Changing a Nanobody Against a Trp-Rich Bacterial Protein

The target is a bacterial TIGR02450 family Trp-rich protein, and the binder is a nanobody.

Target sequence: MINRYDQKYNRVHLLNKSKWTAIKKVNGWRHFMVKDVNKKNKTVEMFAVCDRKSMMTIDISELKPKKKWIRGWHLL

Starting nanobody, numbered sequentially from its first residue: EVQLVESGGGLVQAGGSLRLSCVASGIVSDLEVMAWYRQPPGNERDWVATIPGDILLYADSVKGRFTVSRDNAKNTLYLQMNSLEPEDTATYYCWDFFRNIWGQGTLVTVSS

A model of the two together, with the target as the first chain:
């Protein structure tokens, strides 16, 4: 059954401080937080909560459940 | 200006316990993500535990032995360390994610 409540978000201001789990580890980490949202470019800056040097900028459209990301912090 | 001050370190024998405290002072806002790190003698700082309120994240080496918690009324982060091992010997630092600031550290020495 799809988890539709984990699927989105398009509401840009709700992404600030949002919590995400990478399905595949990114630079050894799974748990990230959005620290900055660029509404004009439709991107977010995400930082690993356990290593702030592990950061990335990604398109908001890439924050989709069950592709690369899960909303919230989960133990996989 | 936020300042982080750790305390509770000391000398303890293997198998023992210690509780570390990290008090945040100053204008304290956006402390939602805080962590404990440790720096063993002669080594880089290693991640120990991160607390946001929804889940608790631990390094594999401390899972089941260490517990992180928070008292928001006191702006205090805690690290309860049980079943201590000599490998846990390090200076323990509190860290604020948003400001990327560190406390001064508190030394934990675990003797065999």
């Amino acid at each position: 059954m799809i988890n539709r409540y984990d699927q989105k978000y398009n509401r840009v201001h709700l992404l600030n401080k949002s919590k995400w789990t990478a399905i595949k580890k990114v630079n050894g980490w799974r748990h990230f937080m959005v620290k900055d949202v660029n509404k004009k470019n439709k991107t977010v800056e995400m930082f690993a909560v356990c290593d702030r040097k592990s950061m990335m900028t990604i398109d908001i459209s890439e924050l989709k459940p069950k592709k690369k990301w899960i909303r919230g912090w989960h133990l996989l | 200006e936020v300042q982080l001050v750790e305390s509770g370190g000391g000398l303890v024998q293997a198998g023992g316990s210690l509780r570390l405290s990290c008090v945040a002072s100053g204008i304290v806002s956006d402390l939602e993500v805080m962590a404990w790190y440790r720096q063993p003698p002669g080594n880089e700082r290693d991640w120990v535990a991160t607390i946001p309120g929804d889940i608790l994240l631990y390094a594999d080496s401390v899972k089941g032995r260490f517990t992180v918690s928070r008292d928001n009324a006191k702006n205090t982060l805690y690290l309860q360390m049980n079943s201590l091992e000599p490998e846990d010997t390090a200076t323990y630092y509190c860290w604020d994610f948003f400001r990327n600031i560190w406390g001064q550290g508190t030394l934990v020495t675990v003797s065999s």

The structures and the effects on binding described here are all computed from models, and no experiment has tested them.

Q: The starting design is the current lead. What happens with V33Y in CDR1 and T50V in CDR2, made together?

A: The modelled interface deteriorates, and the starting design remains the current lead. There, binder Val33 sits against the target's Met33, Val49 and Trp73, while binder Thr50 touches target Val49 and Cys50. The model does not place either new side chain reliably, so new contacts cannot be read. Tyr is much bulkier than Val and may crowd its site, but the pair cannot be separated.

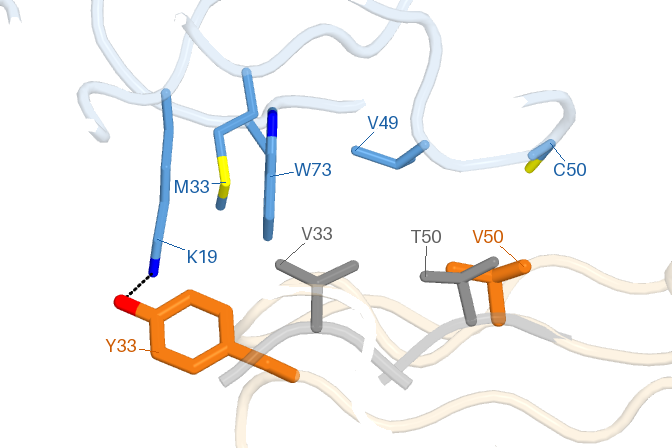
V33Y and T50V near target Lys19, Met33, Val49, Cys50 and Trp73, with old side chains gray, new ones orange and target residues blue. Each close-up shows one of several predicted models, with close polar atoms joined by dashes; a bond that most other predictions lack is treated as absent in the text.

Q: Next, three changes to the same lead: E32D in CDR1, T50A in CDR2 and F98L in CDR3. Does this variant move the prediction?

A: Hardly at all: it comes out level with the current lead, which stays in place. Asp32 keeps the salt bridge that Glu32 makes with target Lys19, as expected when one acid replaces another. Ala50 is smaller than Thr50 and only grazes target Cys50. Leu98 keeps Phe98's contact with target Lys17 but gives up those with Met33 and Lys35. Elsewhere, binder Asp30 loses its salt bridge with Lys17, and Phe97 loses both its side-chain contact and its backbone hydrogen bond with Arg52. In return, Ile55 reaches target His74 and Asn100 hydrogen-bonds to Arg52. Gains and losses may roughly cancel.

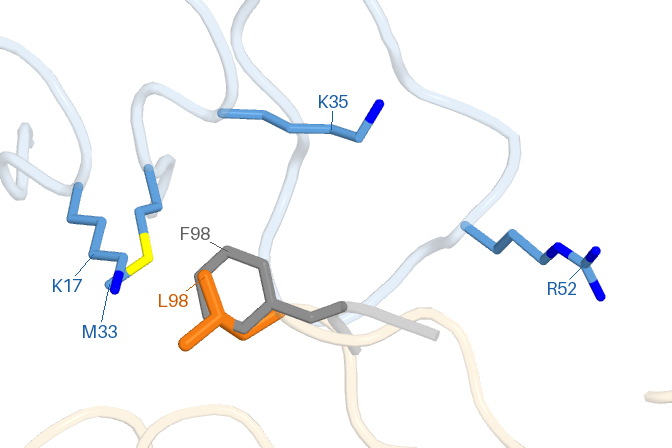
F98L near target Lys17, Met33, Lys35 and Arg52.

Q: What if CDR1 takes V33M, CDR2 takes T50I and CDR3 takes W95Q?

A: Predicted affinity falls, so the starting design is still the current lead. Val33 and Thr50 have the contacts already described, and Trp95 lies against target Arg52. None of the three replacements is placed with confidence. Met and Ile are both larger than the residues they replace, which may strain a close fit, while Gln gives up Trp's broad aromatic surface. Which change costs most is unknown.

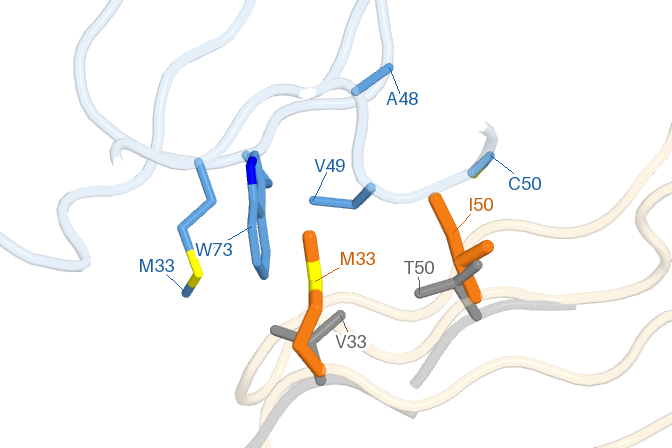
V33M and T50I, laid onto the earlier design's pose, near target Met33, Ala48, Val49, Cys50 and Trp73.

Q: Now P52L and L57I in CDR2, with N100D in CDR3. Ahead or behind?

A: This variant comes out ahead in the prediction, and all three changes are carried into the current lead. Pro52 touches only target Trp73; Leu52 touches Trp73 and His31. Ile57 keeps Leu57's contact with His31 but drops the one with Cys50. Asn100 lies against target Arg52, and Asp100 does too while adding a salt bridge, a natural match of opposite charges that may help. There are losses as well: Asp30's salt bridge with Lys17, Trp95's contact with Arg52 and Phe98's contact with Lys17. The credit belongs to the set, not to any one member.

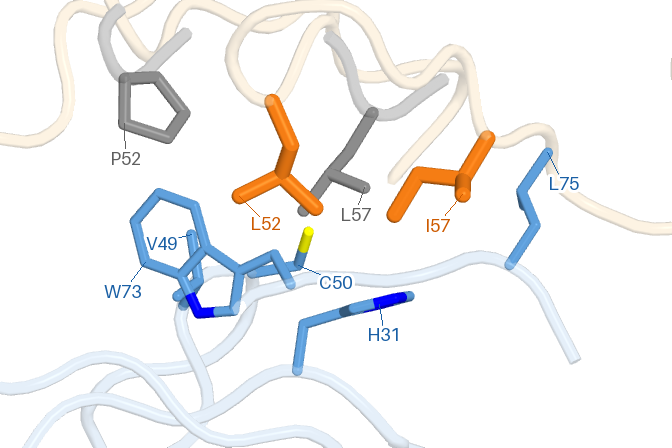
P52L and L57I near target His31, Val49, Cys50, Trp73 and Leu75.

Q: From this new lead, a single change in CDR3: F98I. How does swapping one hydrophobic residue for another fare?

A: It is predicted to destabilize the complex by a large margin, and the current lead is kept. Phe98 touches target Met33, and Ile98 still does. Binder Val33 even gains target Val49, and Trp95 regains Arg52. The listed contacts therefore do not explain the drop.

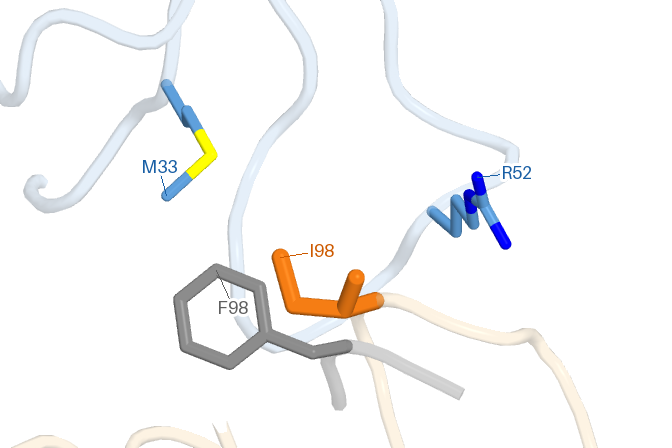
F98I near target Met33 and Arg52.

Q: What about three changes at once, E32F in CDR1 with F97L and F98Y in CDR3?

A: The predicted effect is strongly negative, and nothing is carried forward. In the lead, Glu32 pairs with target Lys19. Phe97 fits among Met33, Phe47, Val49 and Arg52, and its backbone hydrogen-bonds to Arg52. Phe98 touches Met33. The new side chains have no dependable placement. Phe32 cannot offer Lys19 a negative charge, which may be part of the cost, though the three effects are tangled together.

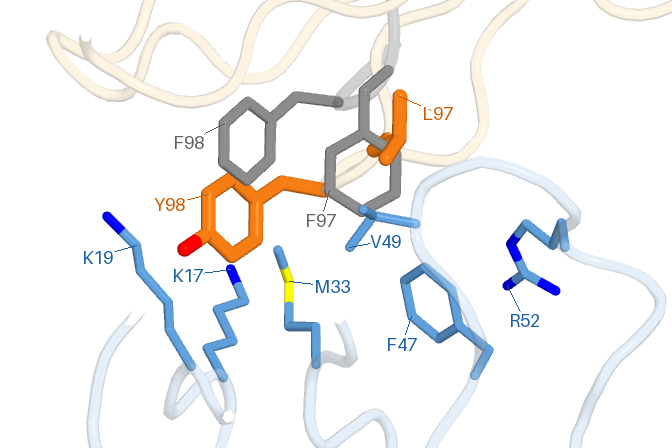
F97L and F98Y near target Lys17, Lys19, Met33, Phe47, Val49 and Arg52.

Q: F98L appeared earlier in a group. What does it do alone, on the current lead?

A: Predicted affinity falls, plainly though not drastically, and Phe98 stays. Leu98 no longer holds the contact with target Met33. That loss is a tempting explanation, but Ile98 kept the same contact and fared even worse, so contact with Met33 cannot be the whole story.

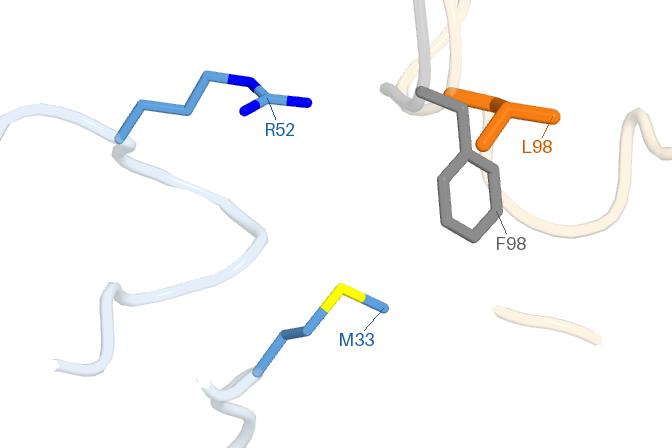
F98L near target Met33 and Arg52.

Q: F97Y, also in CDR3, adds just a hydroxyl to an aromatic ring. Is that tolerated?

A: Not in the prediction: the modelled interface deteriorates sharply, and the current lead keeps Phe97. That residue touches target Met33, Phe47, Val49 and Arg52, and its backbone hydrogen-bonds to Arg52. The position of Tyr97 is too uncertain to say which of these survive. An added polar group may suit this largely hydrophobic surrounding poorly.

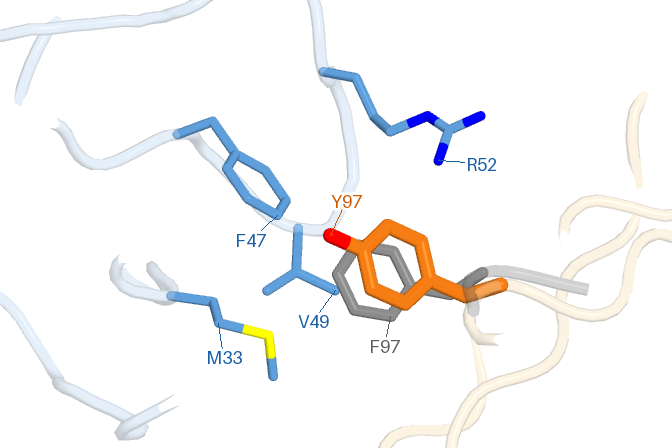
F97Y near target Met33, Phe47, Val49 and Arg52.

Q: And E32I in CDR1, on its own?

A: This variant comes out behind in the prediction, so Glu32 stays in the current lead. Its salt bridge with target Lys19 disappears, and Ile32 makes no lasting contact of its own. Trp95 picks up Arg52, evidently without making up the difference. The likely reason is simple: Ile has no charge to offer a lysine.

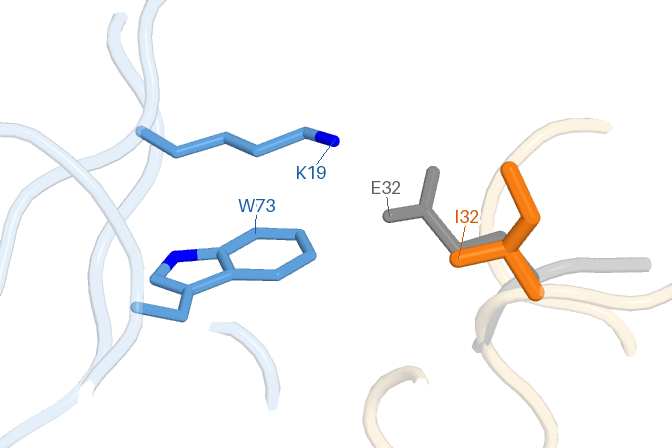
E32I near target Lys19 and Trp73.

Q: CDR2 now takes two changes, G53E and L56F. Which way does the prediction go?

A: The modelled interface improves, and both changes join the current lead. Gly53 has no lasting target contact, whereas Glu53 touches Lys19 and Trp73 and forms a salt bridge with Lys19. Position 56 changes little, with Leu and Phe each only brushing target Leu75. Ile55 also gains His31, while Glu32 gives up its own salt bridge with Lys19. The new acid beside a lysine is a plausible source of the gain, but this pair alone does not prove it.

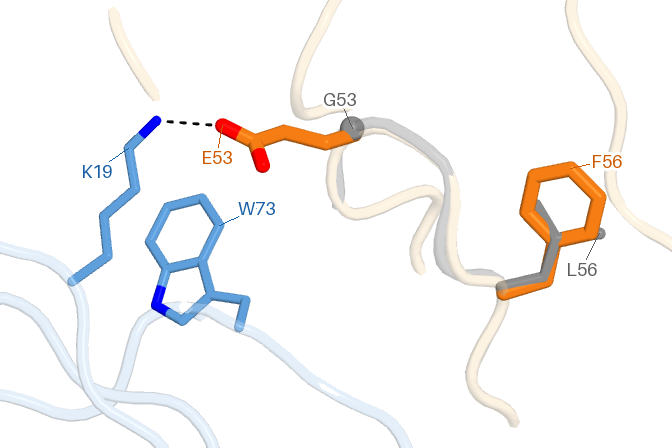
G53E and L56F near target Lys19 and Trp73.

Q: What if the charge at that position is reversed, with E53K as the only change?

A: Predicted affinity falls steeply, and the current lead keeps Glu53. Lys53 loses the salt bridge with target Lys19 and the contacts with Lys19 and Trp73, and Asp100 also loses Arg52. Two positive charges repel, which probably counts against Lys here. With Phe56 unchanged, this shows that the residue at 53 matters in its own right.

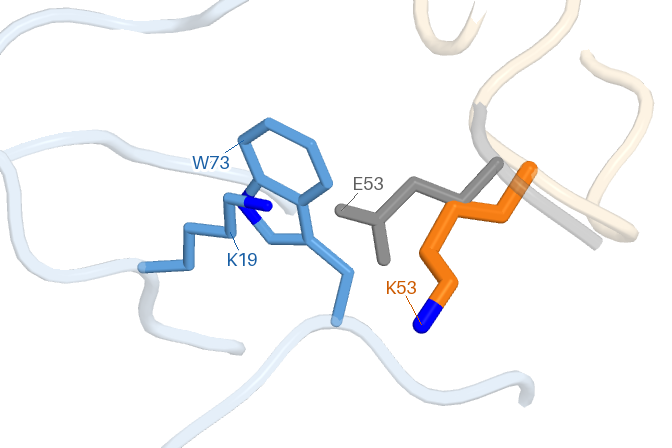
E53K near target Lys19 and Trp73.

Q: Consider L52N in CDR2 with W95S and D100N in CDR3. What does the model make of them?

A: It predicts a much weaker complex, and the lead is unchanged. In it, Leu52 touches target His31, Val49 and Trp73, Trp95 grazes Val49 and Arg52, and Asp100 lies against Arg52. None of the replacements settles into a trustworthy position. Asn is polar where Leu meets Val49 and Trp73, a likely mismatch, but the blame cannot be divided among the three.

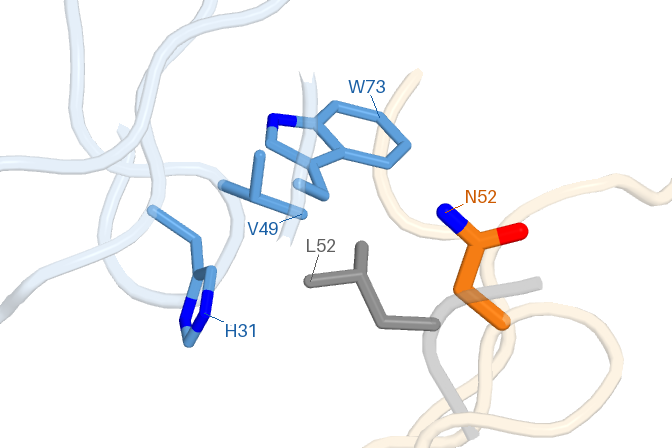
L52N, laid onto the earlier design's pose, near target His31, Val49 and Trp73.

Q: Does a different trio, L52V and E53G in CDR2 plus F98L in CDR3, do any better against the current lead?

A: No, this variant is also predicted to destabilize the complex strongly, and it is set aside. Leu52 loses bulk, Glu53 loses the side chain that pairs with target Lys19, and Phe98, which touches Met33, gives way to Leu. The new positions are unclear. Removing the acid beside Lys19 is a probable cost, though its share cannot be isolated.

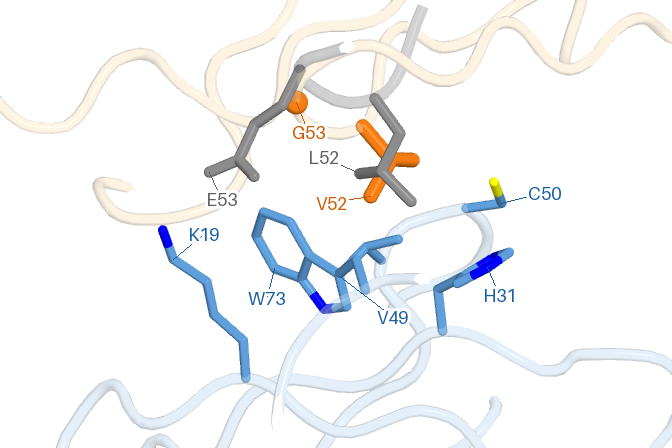
L52V and E53G near target Lys19, His31, Val49, Cys50 and Trp73.

Q: Position 98 in CDR3 has seen Ile, Leu and Tyr. What about a charged residue, F98E, alone?

A: The predicted effect is positive, and Glu98 enters the current lead. The contacts do not show why: Phe98's contact with target Met33 is gone, Glu98 makes no lasting one, and Asp100 loses Arg52. One possibility is that a negative charge suits the neighborhood of Lys17 and Lys35, which Phe98 touched in the starting design. Ile, Leu and Tyr bring no such charge.

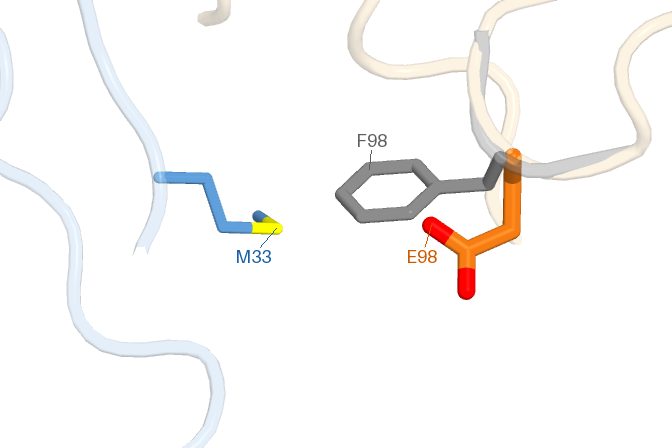
F98E near target Met33.

Q: Now three changes among the hydrophobic residues: L52A and I55L in CDR2, with F97L in CDR3. Can smaller or reshaped side chains serve?

A: The modelled interface deteriorates badly, and the current lead holds. Ala52 keeps target Trp73 but loses His31 and Val49. Leu55 keeps His31, Trp73 and Leu75 but loses His74. Leu97 retains only Val49 of Phe97's contacts. Tyr37 loses its hydrogen bond to the backbone of Cys50, and Thr50 exchanges its contact with Cys50 for a hydrogen bond to the backbone of Val49. Ile57 gains Cys50 and Trp95 gains Arg52. Lost hydrophobic surface is a reasonable explanation for the set as a whole.

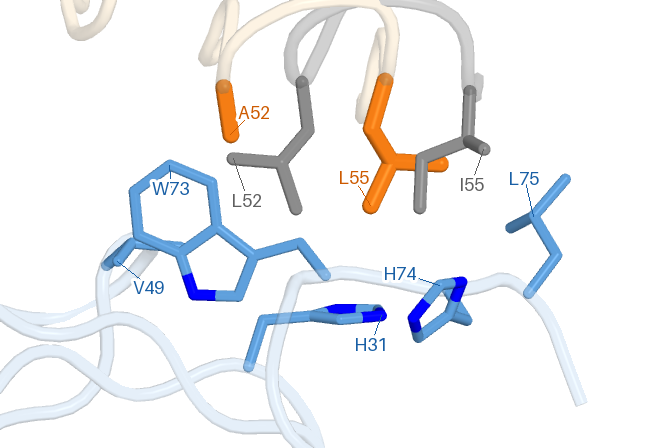
L52A and I55L near target His31, Val49, Trp73, His74 and Leu75.

Q: L52I alone keeps the same atoms in a different arrangement. Does shape matter that much?

A: In the prediction it does: this variant falls far behind, and Leu52 stays in the current lead. Ile52 holds target His31 and Trp73 but loses Val49. Nearby, Glu53 loses Trp73 and Ile57 loses His31. Ile branches closer to the backbone than Leu, which may disturb the fit.

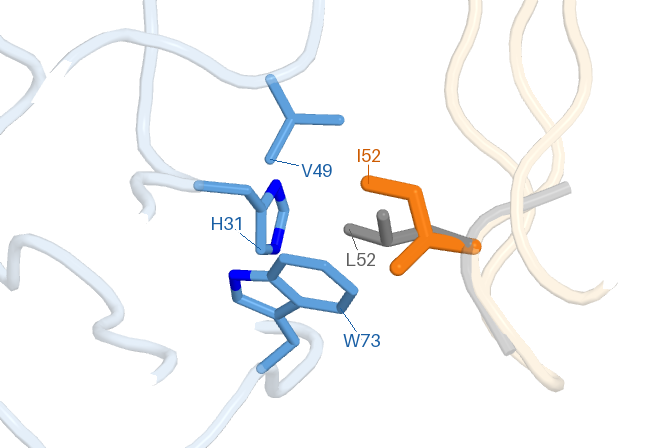
L52I near target His31, Val49 and Trp73.

Q: Finally, L52M and I57T in CDR2 with F97S in CDR3. Where does this leave the prediction?

A: Predicted affinity drops heavily, and the current lead stands. Met52 keeps all three of Leu52's target contacts, while Thr57 only skims His31 and Leu75. Ser97 keeps the backbone hydrogen bond to Arg52 and adds a side-chain one to the backbone of Val49, but Phe97's hydrophobic contacts vanish. Glu32 regains Lys19, Val33 gains Val49 and Trp95 gains Cys50. Ser is far too small to replace Phe's ring, a likely cost within this group.

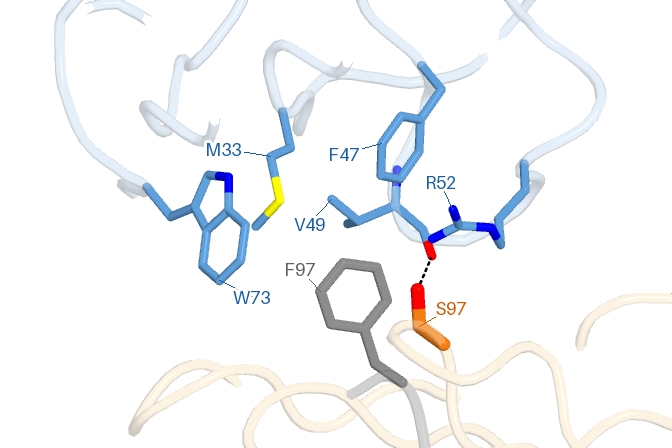
F97S near target Met33, Phe47, Val49, Arg52 and Trp73.

The best design overall is therefore the one carrying P52L, L57I, N100D, G53E, L56F and F98E. It is predicted to be far better than the start, though its modelled interface earns only moderate confidence.

Final sequence: EVQLVESGGGLVQAGGSLRLSCVASGIVSDLEVMAWYRQPPGNERDWVATILEDIFIYADSVKGRFTVSRDNAKNTLYLQMNSLEPEDTATYYCWDFERDIWGQGTLVTVSS

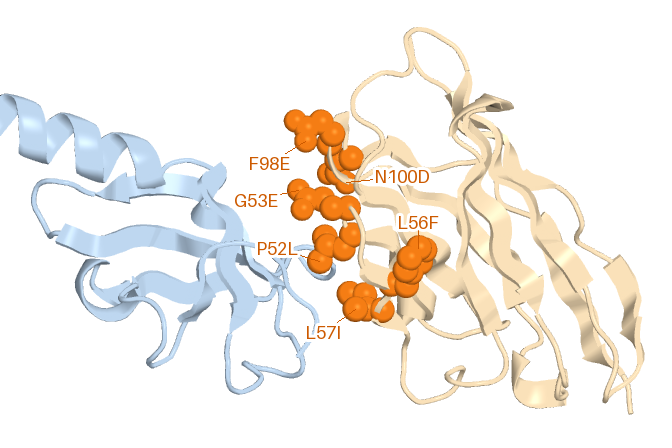
The whole final complex, with the target pale blue, the binder pale orange and the side chains that differ from the start as orange spheres.

Q: What, then, does this target want from a binder?

A: The predictions favor a hydrophobic center with acids near the lysines. Phe97 is central, meeting target Met33, Phe47, Val49 and Arg52. Tyr there is sharply worse alone, and Leu and Ser appear only in losing groups. Leu52 serves His31, Val49 and Trp73; Ile is much worse alone, and Ala, Val, Met and Asn fail in company. Ile55 and Ile57 add hydrophobic contact around His31, but their replacements were never tested singly.

Near target Lys19, the predictions favor an acid. Glu53 fills that role in the final design, and Lys there is strongly disfavored. Glu32 did so earlier, when Ile cost affinity in the model. At position 98, Glu is preferred over Phe, while Ile and Leu were worse than Phe, for reasons the contacts leave open.

Val33 and Thr50 are best left alone for now, since larger residues there came only in losing combinations. Tyr37 and Trp47 make framework contacts but were never varied. The separate contributions of Phe56 and Asp100 remain unknown.